# Editing a minibinder against a conserved Tepidicaulis protein

Target, a conserved protein from Tepidicaulis or possibly one domain of it: MQEAQFTQSQDGYRGFRSQLPLPELQKLFDYWLARHPDGALPSRADIDPVHIPSLLPGICLMEISHPDLKAKVRLAGTRLREGYGMELTGRMLDEALPPGEARYWQAVAHRVAVQRKPAYGVTRNVGEDRPTFHQVWLRLPLAGENGEVAMMIGYDAFLLSKKADALVKDPGKIVQIA

Starting design, a 64-residue minibinder: DRIERLKRIMREHGLTAKQLAQVLEFRRAFGDEVLTPESREDIREVARELGDEDLEEYFDRYFR

The predicted pose of the binder on its target:
Amino acid sequence: MQEAQFTQSQDGYRGFRSQLPLPELQKLFDYWLARHPDGALPSRADIDPVHIPSLLPGICLMEISHPDLKAKVRLAGTRLREGYGMELTGRMLDEALPPGEARYWQAVAHRVAVQRKPAYGVTRNVGEDRPTFHQVWLRLPLAGENGEVAMMIGYDAFLLSKKADALVKDPGKIVQIA
Amino acid sequence: DRIERLKRIMREHGLTAKQLAQVLEFRRAFGDEVLTPESREDIREVARELGDEDLEEYFDRYFR
């Protein structure tokens, strides 16, 4: 499993958006960005799936518990089930995934929650005994009732490694808005 | 009527019956105005009226 290594994009949101390797990630990011009431992070109530119906198979919604910042999958679209070969809805990431993958995604959840900023990346070895696929992903923070990052909405695409390598300059690195 | 409201949502947003089911499930997961599992039969009725033949496979996957 690749280690979580965070880098920062240049030029704020515009720079971050321009680096997103798939149009589906750009679409979700644009929708999320449009949902900032008075410049504050969107809450779950600001997100309505009727506006992003084509993305839903790849969408995941996760709760982030506080203070331990552990992620629980509240709903995972069909492409995540197919990509992981198992249903993730209702499961804690650190219980559902092998330790290396769990550590990676918990680090992502922790960083997104603490920094309150989007992140995207590419990780290899979805289902570690099948190394021909890469997971290209985006994670976006959502505010809870007390202003903390209580949820994340994300999108995942599972691509053959050859195609993913053509889309991402530096696979294995996680990019976050500065 | 609930069936007509669901059809209006589908037409307004360009949804298939499968996408409608996904939207309703995500709204429930978001904790918004909860659409219950009883909405499954309403979606089936809409899918029948619109000829969407993949709905049973979708229900077996997502509304157990």

The target site combined a hydrophobic patch (I47, P49, V50, P53, L56, P57, I59, L61 and L75) with polar residues including R44, D48, R74, T78, R81 and E82. The starting binder met it mainly through helix 2, with additional contacts from helices 1 and 4 and from loops. All structures and changes in binding described here came from prediction, not experiment. Each design was built on and compared with the working design, the best one up to that point.

## 1. R28D

Binder R28, in helix 2, had no steady contact with the target. With aspartate there, predicted affinity was far higher, and this became the working design.

D28 made no steady contact either, and the salt bridge from binder R61 to target E82 disappeared, so the contacts did not explain the gain. A negative charge may simply have been more welcome near an arginine-rich site.

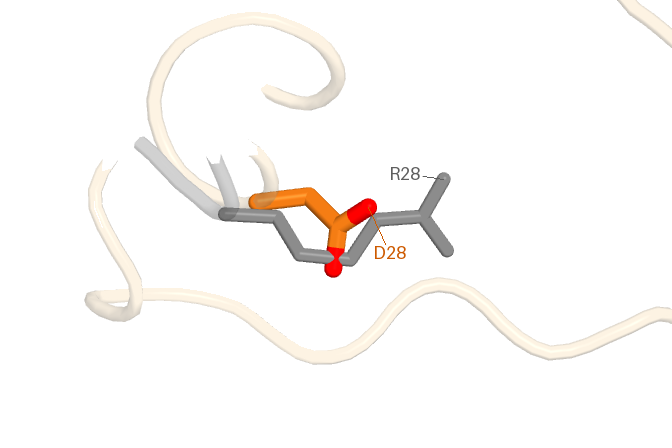
R28D, with the old side chain gray and the new one orange; target residues, blue in the close-ups, are too distant to be drawn here. Throughout, dashed lines are the polar contacts of just the one model drawn; the text follows the consensus of the predictions, so the two can differ.

## 2. R2I+F30L

Binder R2, in helix 1, lay off the interface. F30, in helix 2, packed against target R44, I47 and L61, and its backbone hydrogen-bonded to R44. Predicted binding was weaker, and the pair was dropped.

I2 made no steady contact. L30 kept the packing and added target P49, but lacked the hydrogen bond. Binder Y58 and Y62 lost their contacts, and binder R61 approached the like-charged target R81. A poorer fit of helix 4 may have been the cost, though either edit could have caused it.

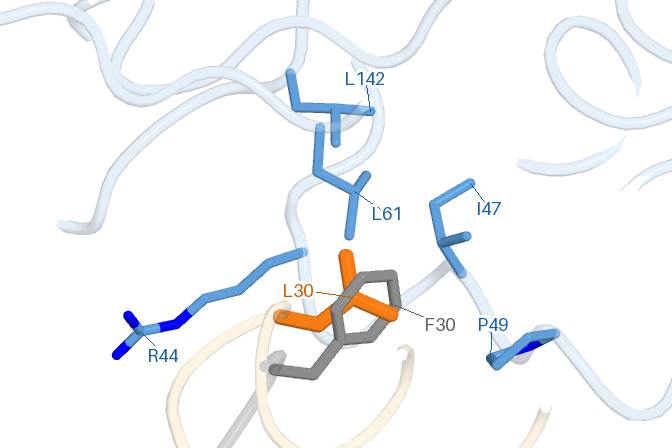
F30L beside target R44, I47, P49 and L61.

## 3. Q19M+D32E

Binder Q19, in helix 2, rested on target P53, while the loop residue D32 formed a salt bridge with target R44. The design came out far behind in the prediction and was discarded.

It could not be placed reliably on the target. Glutamate preserved the charge and methionine could in principle pack on proline, so the cause was unclear.

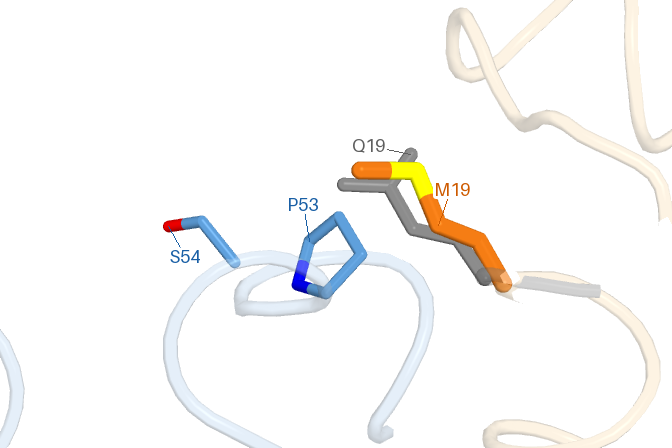
Q19M near target P53 and S54.

## 4. L15F+V23N

In a binder loop, L15 touched target P53; in helix 2, V23 lay against target P49, V50 and L56. Predicted affinity was much lower, leaving the working design unchanged.

No dependable binding pose emerged. Asparagine may have put an unpaired polar group against a nonpolar surface, or phenylalanine may have been too bulky.

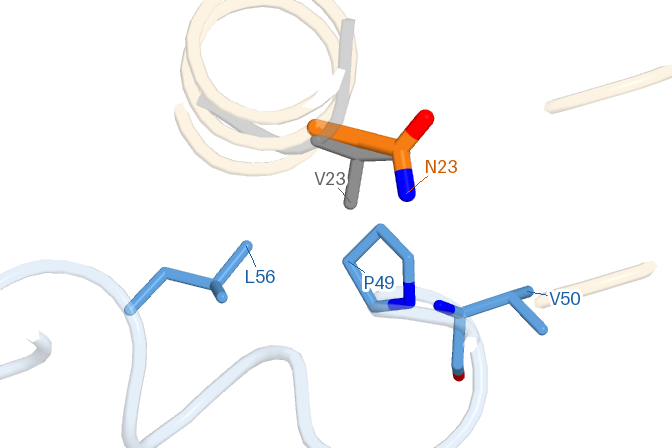
V23N with target P49, V50 and L56.

## 5. F30Y+D32F

Binder F30 packed on target R44, I47 and L61, and D32 paired with R44. Replacing both made predicted binding far weaker, and neither edit was kept.

Y30 retained the backbone hydrogen bond to R44 but no longer packed on I47. F32 gave up the salt bridge and only grazed target R44, A45 and I47. Binder E25 gained a salt bridge with target R81, but the two aromatic side chains probably fitted this edge poorly.

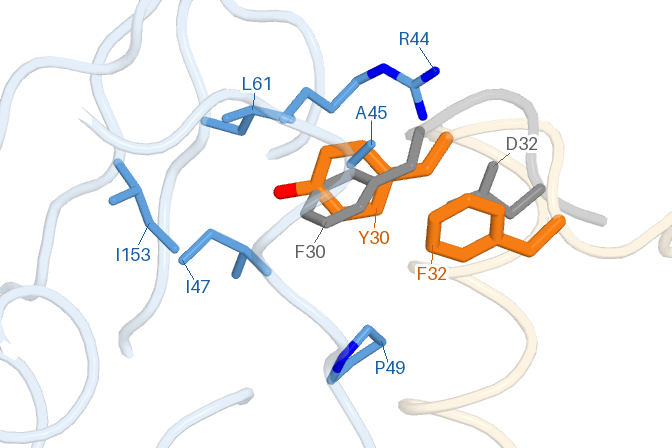
F30Y and D32F among target R44, A45, I47, P49 and L61.

## 6. F30L+V34E

Binder F30 again started against target R44, I47 and L61, while V34, in a loop, had no steady contact. This pair came out ahead in the prediction and entered the working design.

L30 added target P49 and this time preserved the backbone hydrogen bond to R44. E34 stayed off the interface. Binder D32 lost its salt bridge and Y58 its contact with target T78, suggesting that neither was essential. Since F30L had fallen behind when paired with R2I, the partner edit evidently mattered, and leucine alone could not be credited.

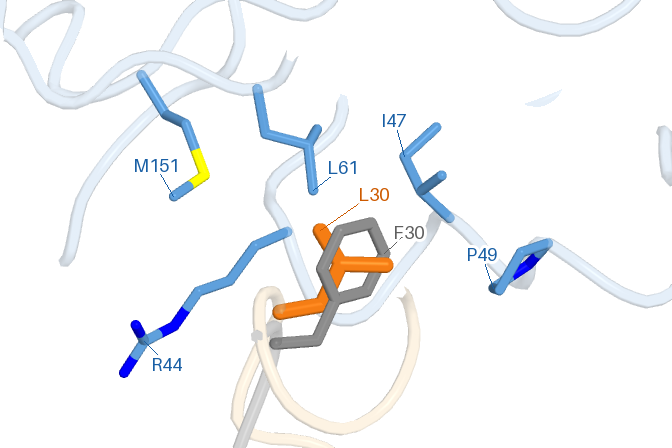
F30L against target R44, I47, P49 and L61.

## 7. Q19N+E25A

Both positions were in binder helix 2, where Q19 packed on target P53 and E25 brushed target L75. Predicted affinity was lower, so the edits were set aside.

N19 and A25 made much the same contacts, but binder L30 lost its backbone hydrogen bond to target R44. The helix may have shifted, or removing a negative charge may have hurt.

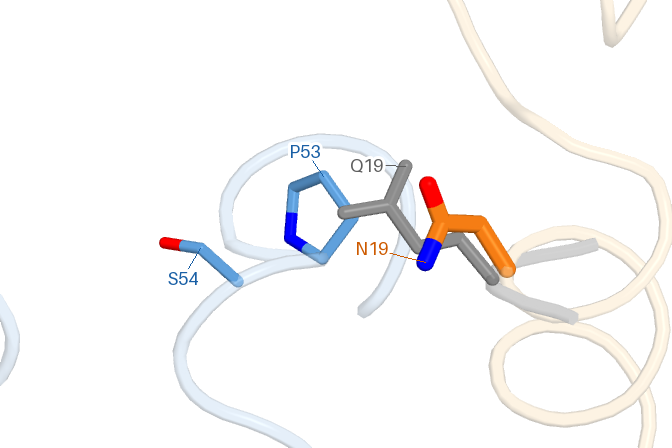
Q19N next to target P53 and S54.

## 8. Q22G+F26Q

In binder helix 2, Q22 lay on target L56 and P57, and F26 sat among target P49, L56, I59, L61 and L75. The prediction put this design far behind, and it was not kept.

G22 scarcely reached L56. Q26 hydrogen-bonded to the L56 backbone but lost L61, and binder V23 came away from P49 and L56. A new hydrogen bond and a contact from binder A29 to target R74 apparently could not replace the nonpolar packing. Glycine may also have loosened the helix.

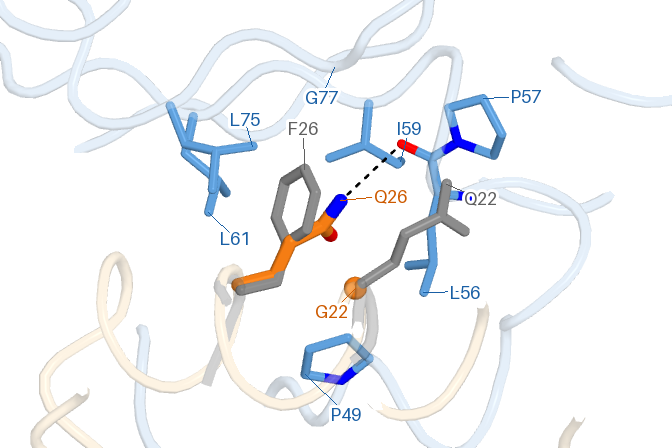
F26Q and Q22G with target P49, L56, P57, I59, L61 and L75.

## 9. F26G

This edit removed the binder ring that contacted target P49, L56, I59, L61 and L75. Predicted binding was much weaker, and F26 stayed.

The variant had no trustworthy pose. As a lone edit, it pointed to position 26 as an anchor: glycine would leave the hydrophobic pocket empty and favor the helix less.

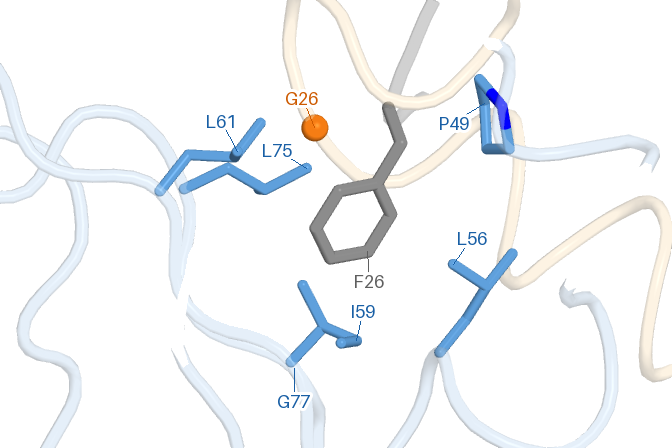
F26G overlaid on the working design's pose, with target P49, L56, I59, L61 and L75.

## 10. H13F

Binder H13, in helix 1, packed against target V50. Predicted affinity was essentially unchanged, and histidine was retained.

F13 made the same contact, suggesting that either ring could cover V50 and that extra hydrophobicity added little.

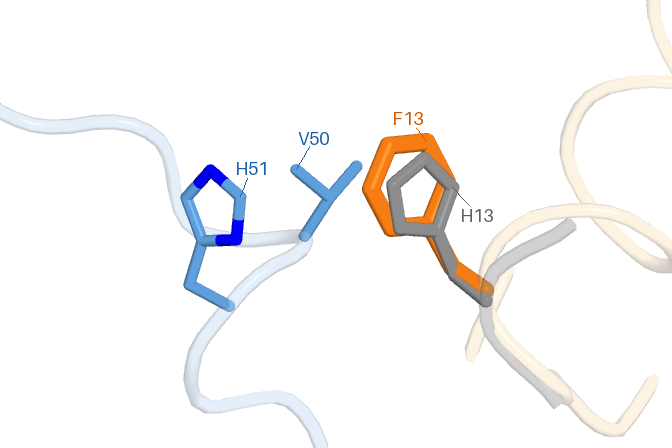
H13F beside target V50 and H51.

## 11. F26D+A29T

Binder F26 filled the hydrophobic pocket. A29, one helical turn along, touched target L75 and hydrogen-bonded through its backbone to target R74. Predicted affinity fell sharply, and both edits were dropped.

The complex could not be modelled with confidence. Burying a carboxylate among nonpolar residues was the likeliest problem, although branched threonine may also have fitted badly.

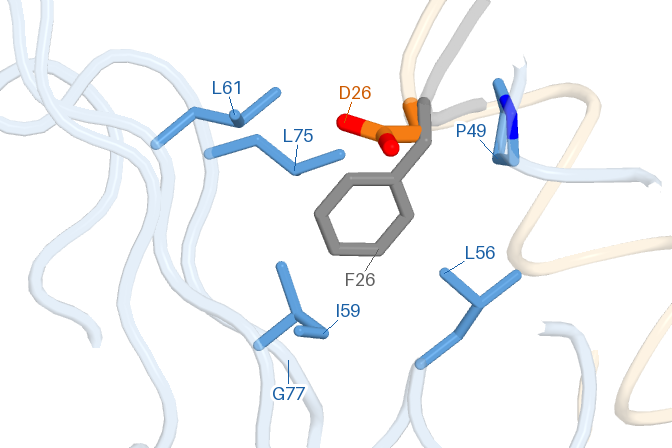
F26D superposed on the working design's pose, among target P49, L56, I59, L61 and L75.

## 12. R27K+A29N

In helix 2, binder R27 formed a salt bridge with target D48 and packed on P49, while A29 met target R74 and L75. Predicted binding was far weaker, and the working design stood.

K27 and N29 reproduced those contacts, but binder L30 lost target I47. That seemed too little to explain so large a drop. Lysine may have paired less well, or asparagine may have crowded the neighboring packing.

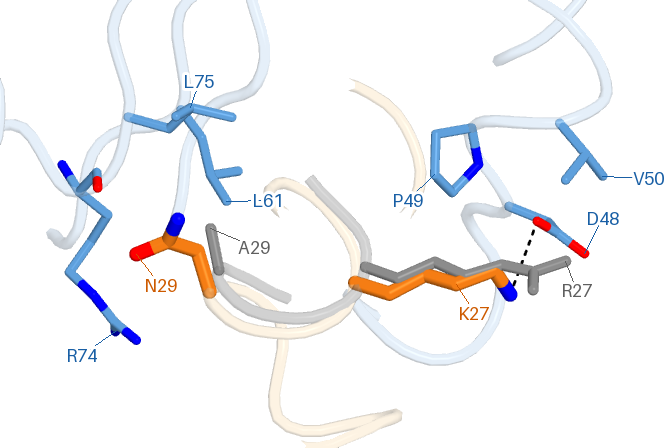
A29N and R27K near target D48, P49, R74 and L75.

## 13. A29W

Binder A29 lay against target L75, with its backbone bonded to R74. Tryptophan came out behind in the prediction and was not adopted.

W29 packed on target L61, R74 and M151 and hydrogen-bonded to the R74 backbone. However, it left L75, and binder L30 lost target I47 and L61. The large ring probably gained its contacts by displacing its neighbor.

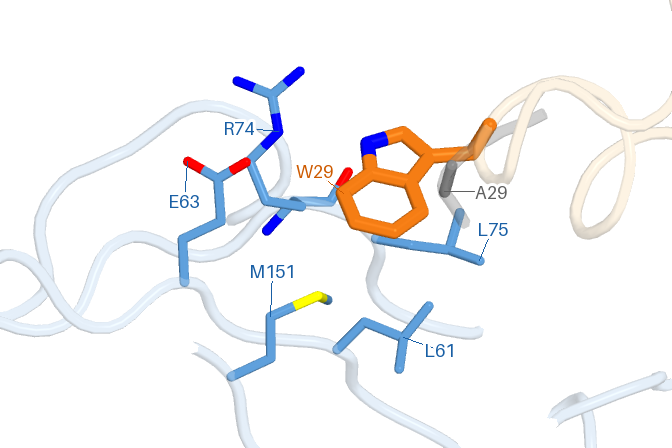
A29W with target L61, R74, L75 and M151.

## 14. F26S+L30I

Binder F26 occupied the pocket, with L30 alongside on target R44, I47, P49 and L61. Predicted affinity was far lower, and the pair was discarded.

No reliable pose was found. Small, polar serine probably left the pocket unfilled, as glycine had; the effect of isoleucine could not be separated.

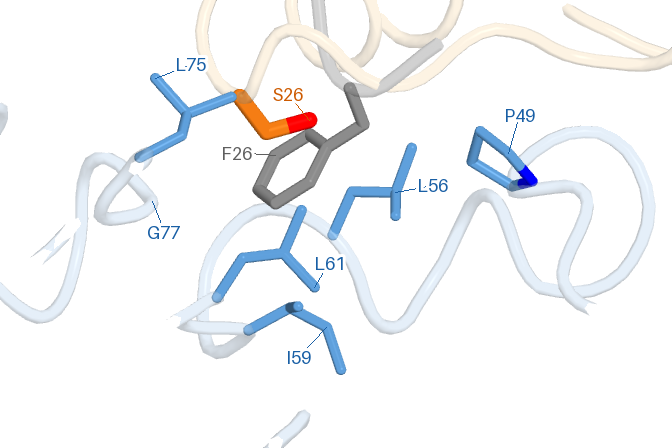
F26S laid onto the working design's pose, with target P49, L56, I59, L61 and L75.

## 15. H13F+F26I

Binder H13 covered target V50, and F26 contacted target P49, L56, I59, L61 and L75. Predicted binding stayed about level, so the working design was left as it was.

F13 still met V50, and I26 held P49, I59 and L75. Binder Q19 lost target P53, V23 lost target L56, and A29 exchanged its hydrogen bond to target R74 for packing. With H13F neutral alone, the pocket appeared to accept a sizeable aliphatic side chain as well as a ring.

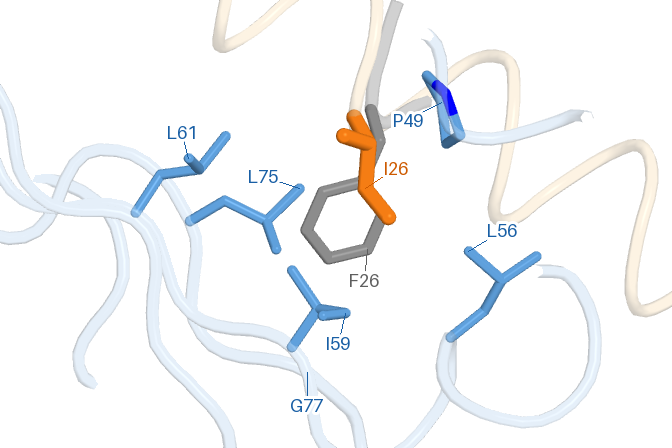
F26I among target P49, L56, I59, L61 and L75.

## 16. V23A+D32I

Binder V23 packed on target P49, V50 and L56, while D32 no longer had a steady contact. Predicted affinity was higher, and both edits joined the working design.

A23 kept P49 and V50, and I32 lightly touched target I47, D48 and P49. Binder D28 now formed a salt bridge with target R74. Binder A29 packed on R74 and moved its backbone hydrogen bond to target R44. Helix 2 may have settled into a better position, though neither edit was tested alone.

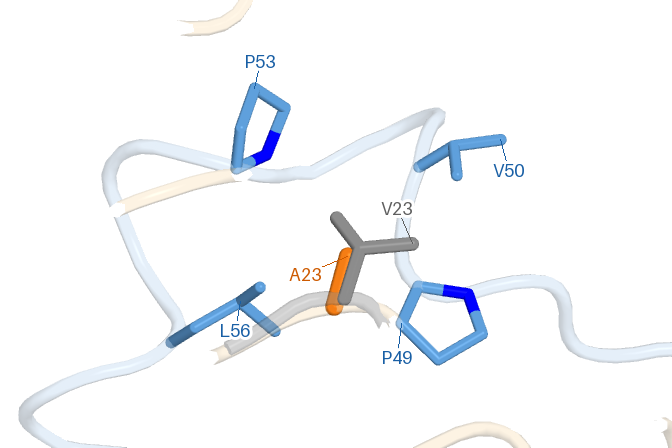
V23A facing target P49, V50, P53 and L56.

## 17. H13V+Q19A

Binder H13 and Q19 rested on target V50 and P53, respectively. This design came out far behind in the prediction and was dropped.

V13 had no steady contact, and A19 only skimmed target P53 and L56. Binder I32 gained packing on target D48, but the bridge from D28 to target R74 vanished. The shorter side chains probably left this end of the patch uncovered.

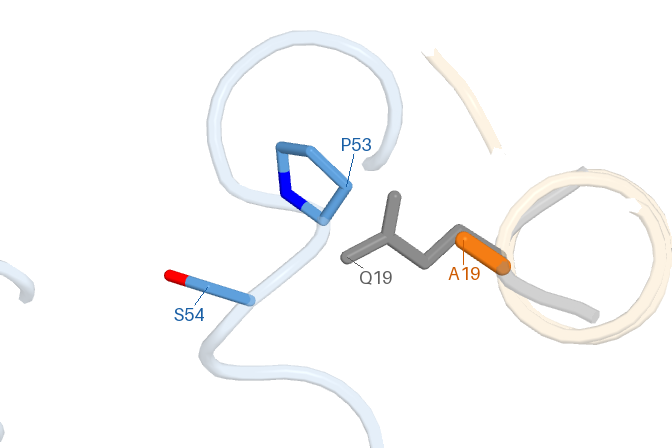
Q19A near target P53 and S54.

## The resulting design

Design 16 was the best overall, carrying V23A+R28D+F30L+D32I+V34E. Its interface was modelled with confidence, and its predicted binding was far stronger than that of the starting design.

Final sequence: DRIERLKRIMREHGLTAKQLAQALEFRDALGIEELTPESREDIREVARELGDEDLEEYFDRYFR

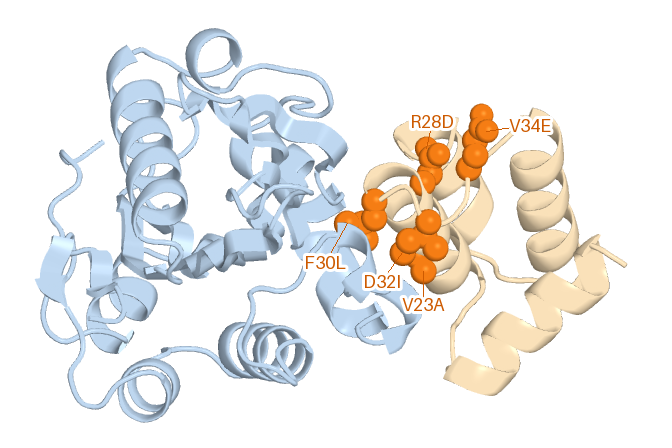
The final complex, with the target pale blue, the binder pale orange and side chains changed from the start as orange spheres.

## What the target wants from a binder

The predictions favored an interface carried by helix 2, with a substantial hydrophobic side chain at binder position 26 in the pocket around target P49, I59 and L75. Phenylalanine and isoleucine both served, whereas every design with glycine or a polar residue there fell far behind.

Around that anchor, the favored arrangement had alanine at binder positions 23 and 29 and leucine at 30, with the backbones of 29 and 30 bonded to target R44. Binder R27 paired with target D48, and D28 with target R74. R28D gave the clearest single predicted gain, even before that bridge appeared.

At the edges, a ring at binder position 13 covered target V50, L15 and Q19 covered target P53, and Q22 lay on target L56 and P57. Binder Y58 and Y62 rested on target T78.

The predictions argued against emptying the pocket or making its occupant polar, and against bulk at position 29. On the weaker evidence of paired edits, they also disfavored asparagine at 23, shortening both 13 and 19, and combining tyrosine at 30 with phenylalanine at 32.